Designing a minibinder for a cyclophilin TM1367-like domain

How can a binder cover exposed nonpolar side chains while satisfying the charged and polar groups beside them? That is the problem posed by this site on a cyclophilin TM1367-like domain-containing protein from unclassified Candidatus Bathyarchaeota. All structures and binding effects here come from computation, not experiment.

Target sequence: MSLSRFKVLFEFENGVKVYGELSKIYAPNTVNKLINRLPLDGRVESKDGWLYFIIDHRLSPEKPRRTCEPGWIAYWPLGKAICLFYRSVSLSSPVNRIGDLSSGFEVLAEIPSGTRVRVRTV

Starting 77-residue minibinder: KSEKDMTYEELRAPSFKSLYEVVERALKSEDPLEDAKYMYGVLKYAQGESDDPNEKRIYEEQMEYVEELIKELKEKQ

Folding the sequences together gives this model.
Amino acid sequence: MSLSRFKVLFEFENGVKVYGELSKIYAPNTVNKLINRLPLDGRVESKDGWLYFIIDHRLSPEKPRRTCEPGWIAYWPLGKAICLFYRSVSLSSPVNRIGDLSSGFEVLAEIPSGTRVRVRTV
Amino acid sequence: KSEKDMTYEELRAPSFKSLYEVVERALKSEDPLEDAKYMYGVLKYAQGESDDPNEKRIYEEQMEYVEELIKELKEKQ
């Protein structure tokens, strides 16, 4: 059992499953607070190169970044959302990087807006 | 220096479109005033962390917008 890294699973209602890992090395305060709130549910808003789902938790910015890379898991303070990136994206509003997706995350490009998603520890 | 430097004009419209969407959600939330105060704090923090004058200017304008929203929400209480 790690105190700084946490394996997670994103389950989409269309049957897609994507594994990842949250890490306090990127955003310790954000990750610590999120881990205590899992599992979380939401509905996907699908974008070009990324997707997000709103969670009802106000978390402060932490090492905010606008330029995001494939495989990032992030929290978006302004939108109060968890974000998953499958391509390089330059955002108009910054995010806290909180983790990395496992290989195979390219399947996220196929997930339409409105799809339900759940994230939990594994 | 970002790998995709944008002009103020190129950044402003997408930034405000995103802000208006978040504001619309906040107005329909259980506590719009607390959401607006939270949004202001997020923008202020982001401005302080930015080293891009165009971003800083846009964050300042967004904070002004949210500040007026806060005033309006307080008047309804």
């Amino acid at each position: 059992m790690s105190l700084s890294r946490f394996k997670v699973l994103f389950e989409f209602e269309n049957g897609v499953k994507v594994y990842g890992e949250l890490s306090k090395i990127y955003a310790p305060n954000t990750v610590n607070k999120l881990i205590n709130r899992l599992p979380l549910d939401g509905r996907v808003e699908s974008k070009d190169g990324w997707l997000y789902f709103i969670i009802d938790h106000r978390l402060s910015p932490e090492k905010p970044r606008r330029t995001c890379e494939p495989g990032w898991i992030a929290y978006w303070p302004l939108g109060k959302a968890i974000c998953l990136f499958y391509r390089s994206v330059s955002l108009s509003s910054p995010v806290n990087r909180i983790g990395d997706l496992s290989s195979g995350f390219e399947v996220l490009a196929e997930i339409p807006s409105g799809t339900r998603v759940r994230v939990r520890t594994v | 220096k970002s790998e995709k430097d944008m002009t103020y004009e190129e950044l402003r419209a997408p930034s405000f479109k995103s802000l208006y969407e978040v504001v619309e959600r906040a107005l329909k939330s259980e506590d719009p005033l607390e959401d607006a105060k939270y949004m202001y704090g997020v923008l202020k923090y982001a401005q302080g962390e930015s080293d891009d004058p165009n971003e800083k200017r846009i964050y300042e304008e967004q904070m002004e917008y949210v500040e007026e929203l806060i005033k309006e929400l307080k008047e309804k209480q």

The target presents prolines P61, P64, P77 and P94 and hydrophobic W76 and L78, along with positively charged R58, R66 and K80. Each round makes replacements in the binder and compares the variant with the reference, the best design so far, initially the starting sequence.

Problem 1. Binder A46, in helix 2, grazes target P94. Is the A46W variant predicted to outperform the reference at binding?

Solution. No, they are predicted to perform alike, and the reference stays. The tryptophan lies against target P61, P64, P77, L78, S93 and P94, and hydrogen bonds to target R66 and S92 appear elsewhere. However, binder V42 and L43 lose target L78, and binder E49 loses target P64, so gains and losses may cancel.

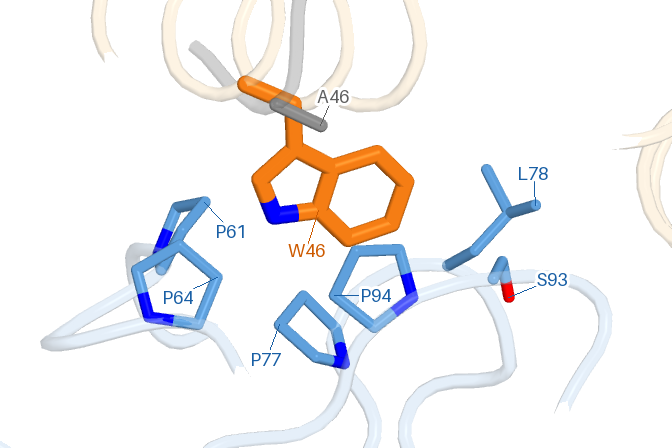
A46W with target P61, P64, P77, L78, S93 and P94, showing the old side chain in gray, the new in orange and target residues in blue. Throughout, dashed lines are the polar contacts of just the one model drawn; the discussion ignores those that don't recur across predictions.

Problem 2. Binder M39, in helix 2, rests on target L78, while Y59, in helix 3, brushes target R66 and P94. Indicate whether M39Y/Y59W raises, lowers or preserves predicted binding.

Solution. It lowers predicted binding sharply. The variant cannot be placed reliably on the target. The larger rings may crowd the interface, but their effects cannot be separated.

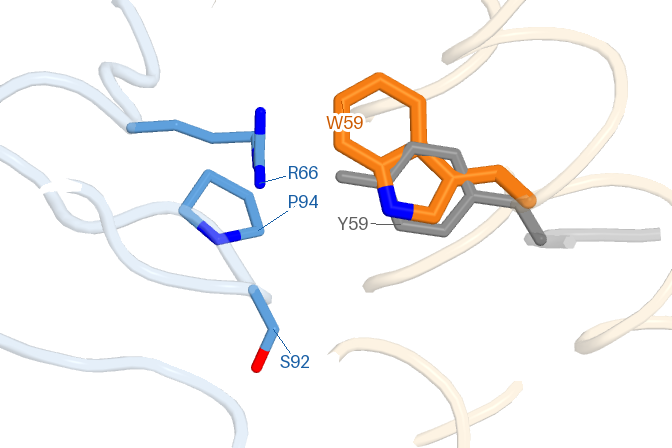
Y59W with target R66, S92 and P94.

Problem 3. Binder S15, in helix 1, lightly touches target S92, and E72, in helix 3, makes no lasting target contact. Compared with the reference, does S15A/E72K improve predicted binding?

Solution. Yes, predicted binding improves, and this variant becomes the reference. The contacts at both positions are unchanged and do not explain why. Alanine may stabilize the helix, or lysine may improve the charge balance, but neither is tested alone.

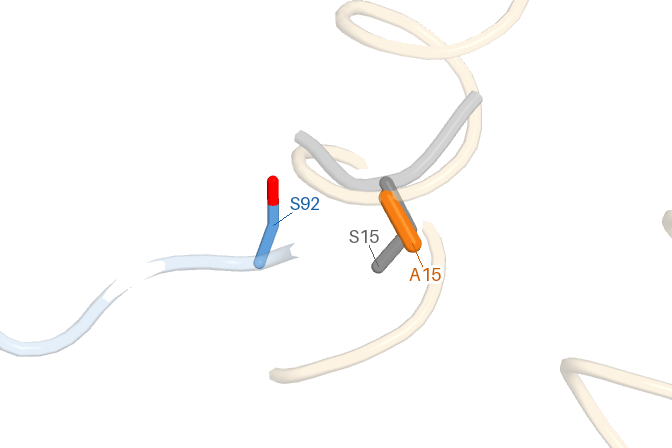
S15A with target S92.

Problem 4. Binder E3, in a loop, forms a salt bridge with target R66 and hydrogen bonds with T67 and S90, while binder M39 meets target L78. True or false: E3W/M39Y changes predicted binding very little.

Solution. False; predicted binding deteriorates greatly. The tryptophan keeps contact with target R66 and T67 but loses the salt bridge and S90. The tyrosine still meets target L78, though binder L43 no longer does. Lost charge pairing, crowding around L78 or both could be responsible.

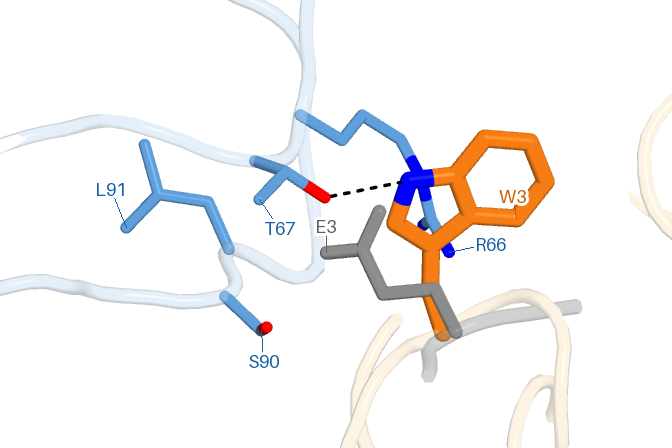
E3W with target R66, T67, S90 and L91.

Problem 5. Binder E3 pairs with target R66, and D35, in helix 2, forms salt bridges with target R58 and K80. Is E3D/D35S expected to outperform the reference?

Solution. No, it is expected to underperform badly. Binder D3 retains its salt bridge, but S35 offers only a hydrogen bond to target R58. Binder E34 now pairs with R58, and binder Y38 loses its hydrogen bond to target Y75. Losing the charge at position 35 is a plausible cause, though this round does not isolate it.

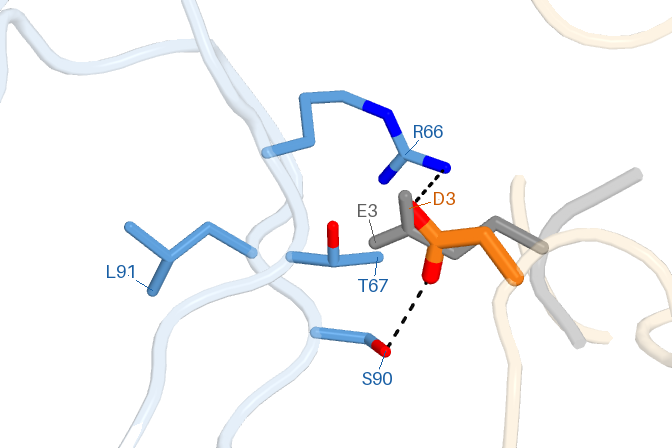
E3D with target R66, T67, S90 and L91.

Problem 6. Binder R25, in helix 1, lies against target I54, and M39 against target L78. Does R25Q/M39V raise, lower or preserve computed binding?

Solution. It lowers computed binding steeply. The glutamine has no steady partner, the valine scarcely reaches L78, and binder V42 loses target P61. Both new side chains are shorter and may give up more packing than new contacts with target R66, S92 and P94 can repay.

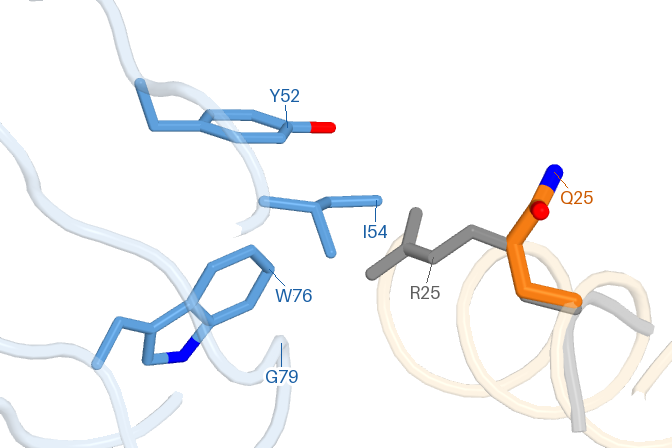
R25Q with target Y52, I54, W76 and G79.

Problem 7. Binder V42, in helix 2, nestles among target P61, P77 and L78. Does the V42A version have better predicted binding than the reference?

Solution. No, predicted binding declines. Alanine reaches only P61, so trimming the side chain probably leaves a gap in the nonpolar packing.

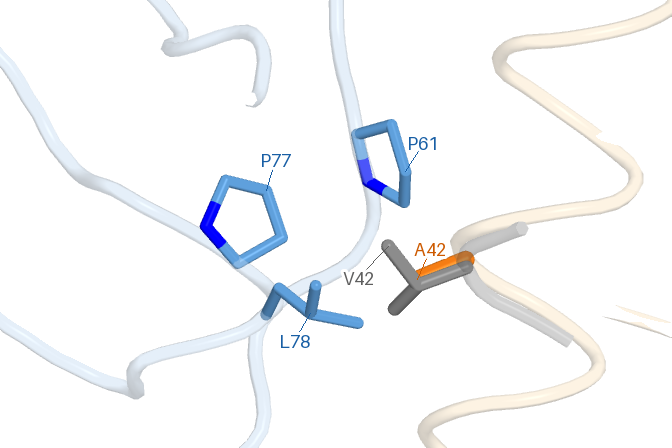
V42A with target P61, P77 and L78.

Problem 8. Binder Y38, in helix 2, packs against target R58, L59, P77 and K80, and hydrogen bonds to Y75 and the backbone of L59 and P77. True or false: Y38W changes modelled binding very little.

Solution. False; modelled binding deteriorates. Tryptophan lies against target R58, L59 and S60 and keeps the backbone bond to P77, but the bonds to L59 and Y75 disappear. Its indole NH can only donate a hydrogen bond, whereas tyrosine's hydroxyl can also accept, which likely suits this spot better.

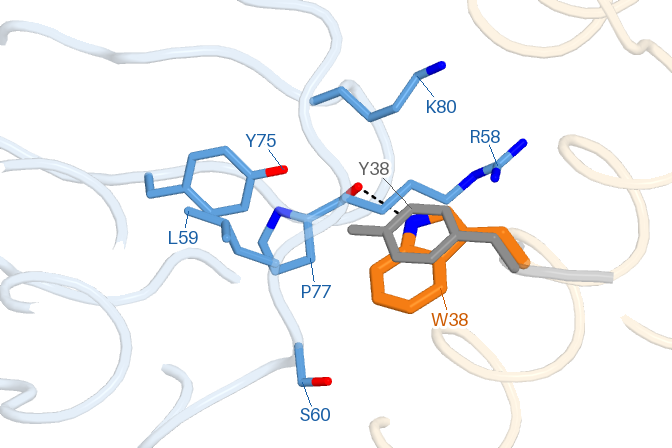
Y38W with target R58, L59, S60, Y75, P77 and K80.

Problem 9. In the reference, which carries S15A/E72K, binder A46 just reaches target P94. Is A46W predicted to outperform this reference?

Solution. Yes, it outperforms in the prediction and becomes the reference. The indole spans target P61, P64, P77, L78, S93 and P94, and a flat ring plausibly suits these prolines. Binder V42 and E49 lose the same contacts as in round 1, but now L43 keeps target L78 and binder L19 joins it. That may explain why the same replacement fares differently in this background.

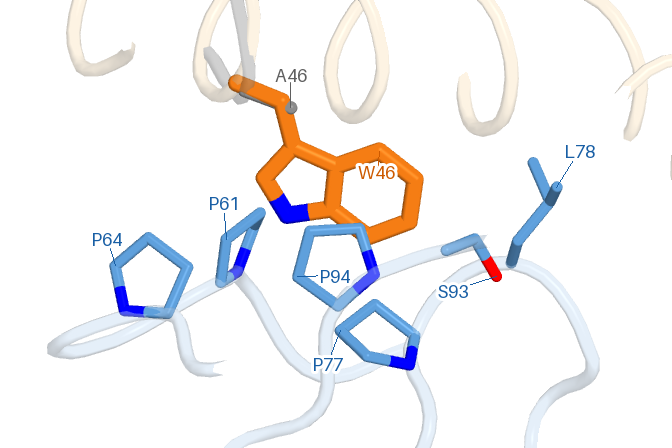
A46W with target P61, P64, P77, L78, S93 and P94.

Problem 10. Binder V42 now sits against target P61 and P77. Indicate whether V42M raises, lowers or preserves predicted binding.

Solution. It lowers predicted binding greatly. Methionine reaches target L78, and binder E21 pairs with target K47. Yet binder L19 loses L78, and binder Y38 loses its packing and backbone hydrogen bond with target L59. The longer side chain seems to gain contact at its neighbors' expense.

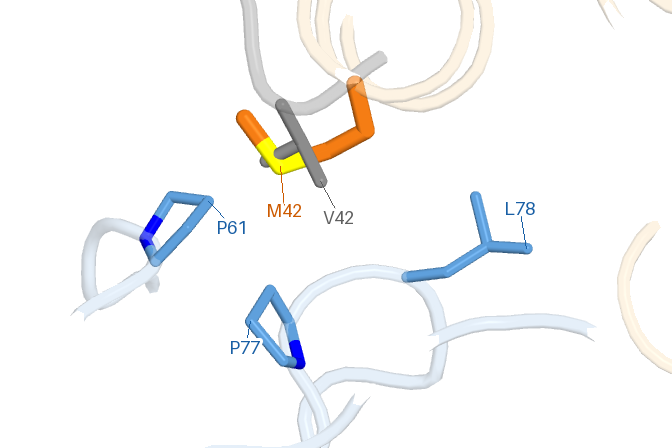
V42M with target P61, P77 and L78.

Problem 11. Binder L43, in helix 2, leans on target L78. Compared with the reference, does L43R improve computed binding?

Solution. No, computed binding declines severely, and no dependable bound arrangement emerges. Burying a charge against a leucine is probably too costly.

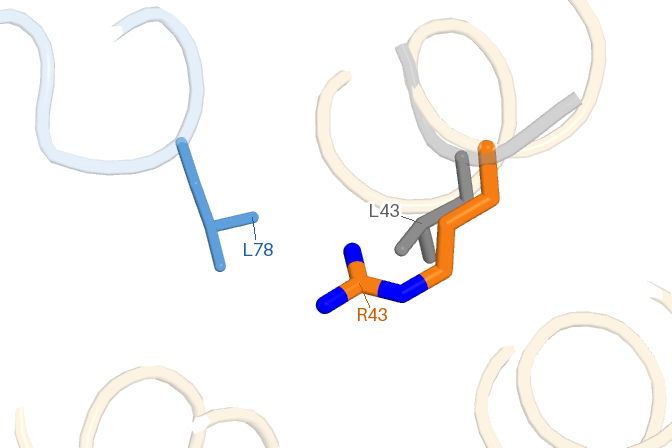
L43R with target L78.

Problem 12. Binder K1, in the N-terminal loop, has no steady contact with the target. True or false: K1L changes predicted binding very little.

Solution. True, so the reference stays. The leucine also finds no partner, which probably explains the indifference. A hydrogen bond appears between binder R25 and the backbone of target G79, without evident benefit.

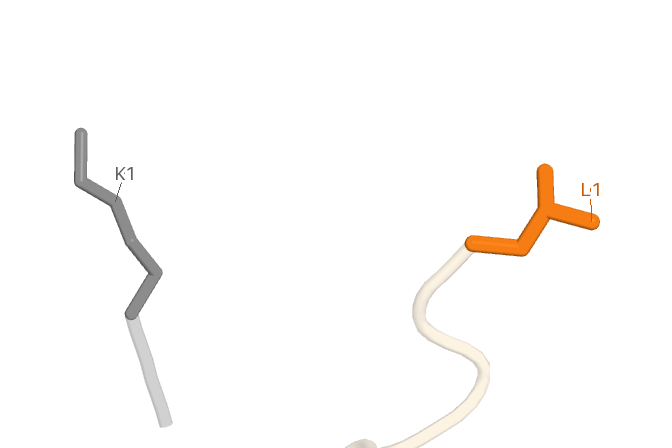
K1L, with the old binder laid onto the new pose and no target residue near enough to draw.

Problem 13. Binder D35 pairs with target R58 and K80. Is the D35M variant predicted to outperform the reference?

Solution. No, it is predicted to underperform by a wide margin, and its position on the target is uncertain. Nonpolar methionine cannot form salt bridges, which likely leaves these positive charges poorly compensated.

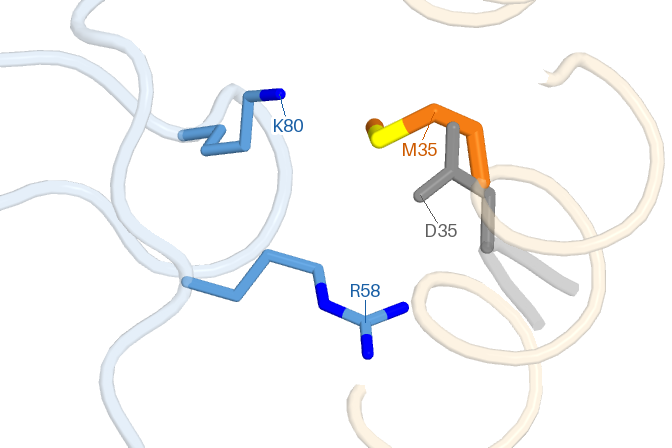
D35M with target R58 and K80.

Problem 14. Binder Y38 packs against target R58, L59, P77 and K80, with hydrogen bonds to Y75 and the target backbone. Does Y38L raise, lower or preserve modelled binding?

Solution. It lowers modelled binding drastically. Leucine touches only R58 and makes no hydrogen bonds. Binder W46 also loses target S93, and binder Y59 loses target P94. The milder decline with tryptophan suggests that an aromatic ring with a polar group retains part of tyrosine's role.

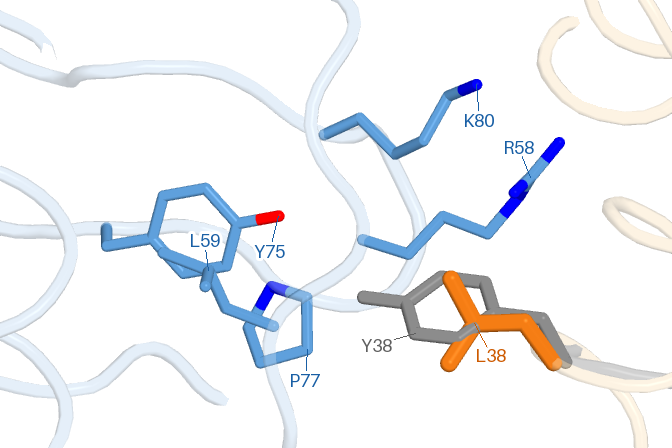
Y38L with target R58, L59, Y75, P77 and K80.

Problem 15. The carboxylate of binder D35 bridges target R58 and K80. Does the D35Q version improve on the reference's predicted binding?

Solution. No, predicted binding declines steeply, with no trustworthy model of the complex. Glutamine is polar but neutral, so hydrogen bonding alone appears insufficient here.

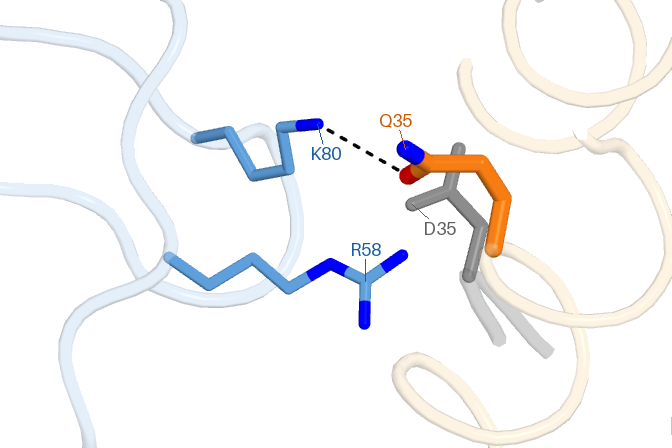
D35Q with target R58 and K80.

Problem 16. In binder helix 2, E34 skims target R58, and V42 meets target P61 and P77. True or false: E34R/V42W changes computed binding very little.

Solution. False; computed binding deteriorates severely, and the binder has no reliable placement. Arginine could repel target R58, and tryptophan could overfill the valine's space, but either or both may be at fault.

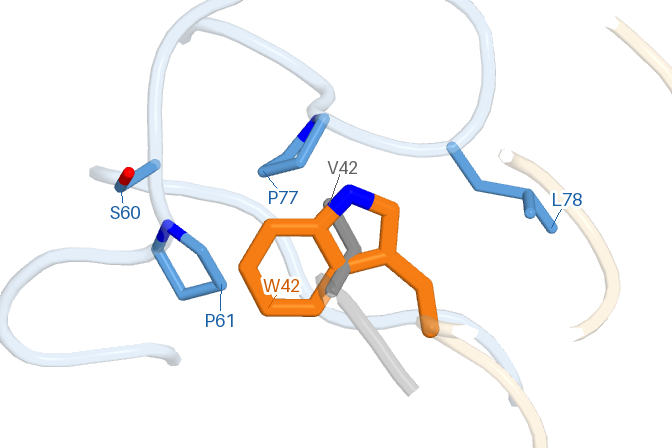
V42W with target S60, P61, P77 and L78.

Problem 17. Binder D35 holds salt bridges to target R58 and K80. Is D35K expected to outperform the reference?

Solution. No, it is expected to fall far short, and its contacts cannot be assigned with confidence. Lysine presumably turns attraction into repulsion, although the neutral replacements suggest that losing aspartate is damaging enough.

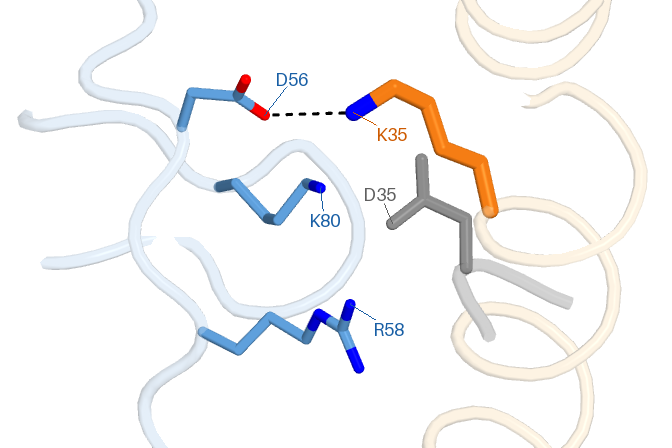
D35K with target D56, R58 and K80.

Problem 18. Binder E55, in helix 3, packs against target R66 and forms a salt bridge with it. Indicate whether E55W raises, lowers or preserves predicted binding.

Solution. It raises predicted binding, and the variant becomes the reference. Tryptophan lies against target R66 and S92, although binder L19 loses target L78 and binder W46 loses target S93. An indole can stack favorably on arginine, and with binder E3 still pairing with R66, the charge at position 55 may be dispensable.

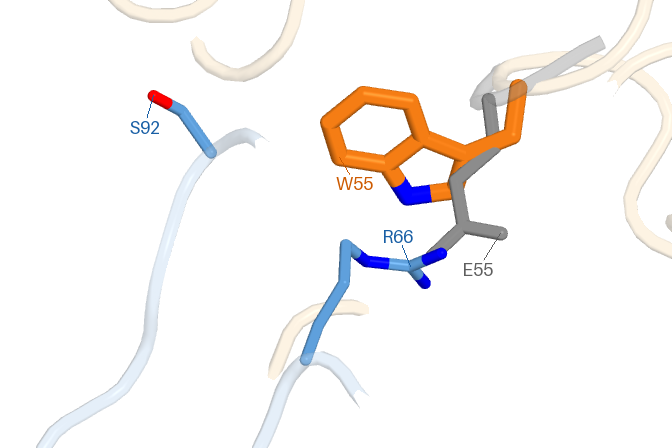
E55W with target R66 and S92.

Problem 19. Binder E49, in helix 2, has no lasting target contact in the reference. Does E49F improve predicted binding?

Solution. No, predicted binding is on a par, and the reference stays. Phenylalanine reaches target P64, but binder Y45 and W46 already cover that proline, so another ring may add little.

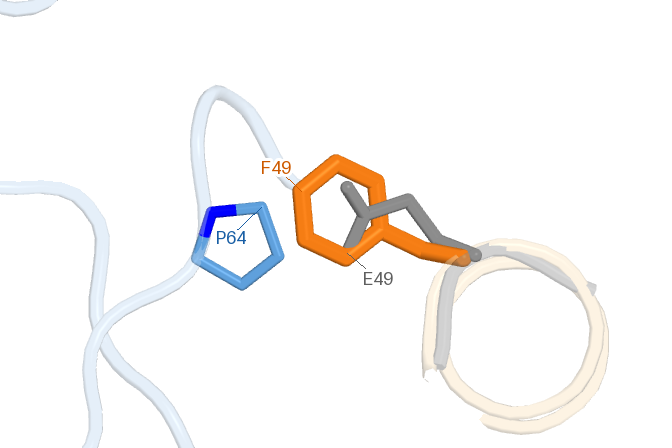
E49F with target P64.

The best design overall carries S15A/A46W/E55W/E72K and is predicted to bind far better than the start, with a confidently modelled interface.

Final sequence: KSEKDMTYEELRAPAFKSLYEVVERALKSEDPLEDAKYMYGVLKYWQGESDDPNWKRIYEEQMEYVEELIKKLKEKQ

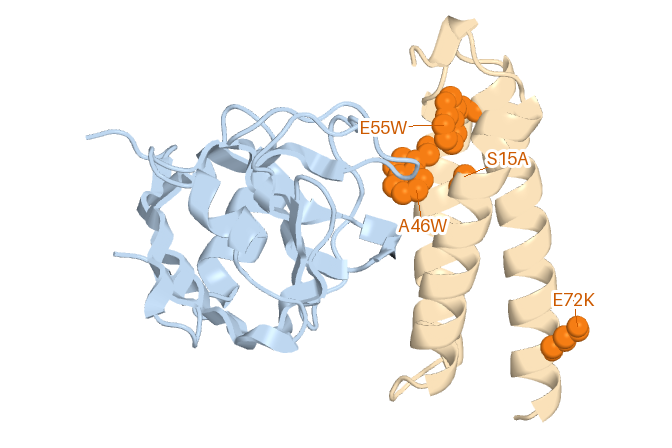
The whole final complex, with the target pale blue, the binder pale orange and side chains that differ from the start as orange spheres.

The predictions favor an interface built on binder helix 2. Position 35 calls for aspartate facing target R58 and K80, and position 38 for tyrosine, which combines ring packing with hydrogen bonds to target Y75 and the nearby backbone. Valine has the preferred size at position 42, against target P61 and P77. Hydrophobic M39 and L43, together with V22 from helix 1, cover target L78.

Tryptophan is favored at binder position 46, across the target's prolines, though its advantage appears only with S15A/E72K present. It is also favored at position 55, against target R66, while binder E3 supplies the salt bridge.

The predictions disfavor neutral or positive residues at binder position 35, leucine or tryptophan at 38, smaller or larger side chains at 42, and arginine at 43. Replacing binder E3, R25 or M39 also looks risky, although that evidence comes only from paired replacements. Extra bulk is best placed where it covers open target surface without disturbing the neighboring contacts.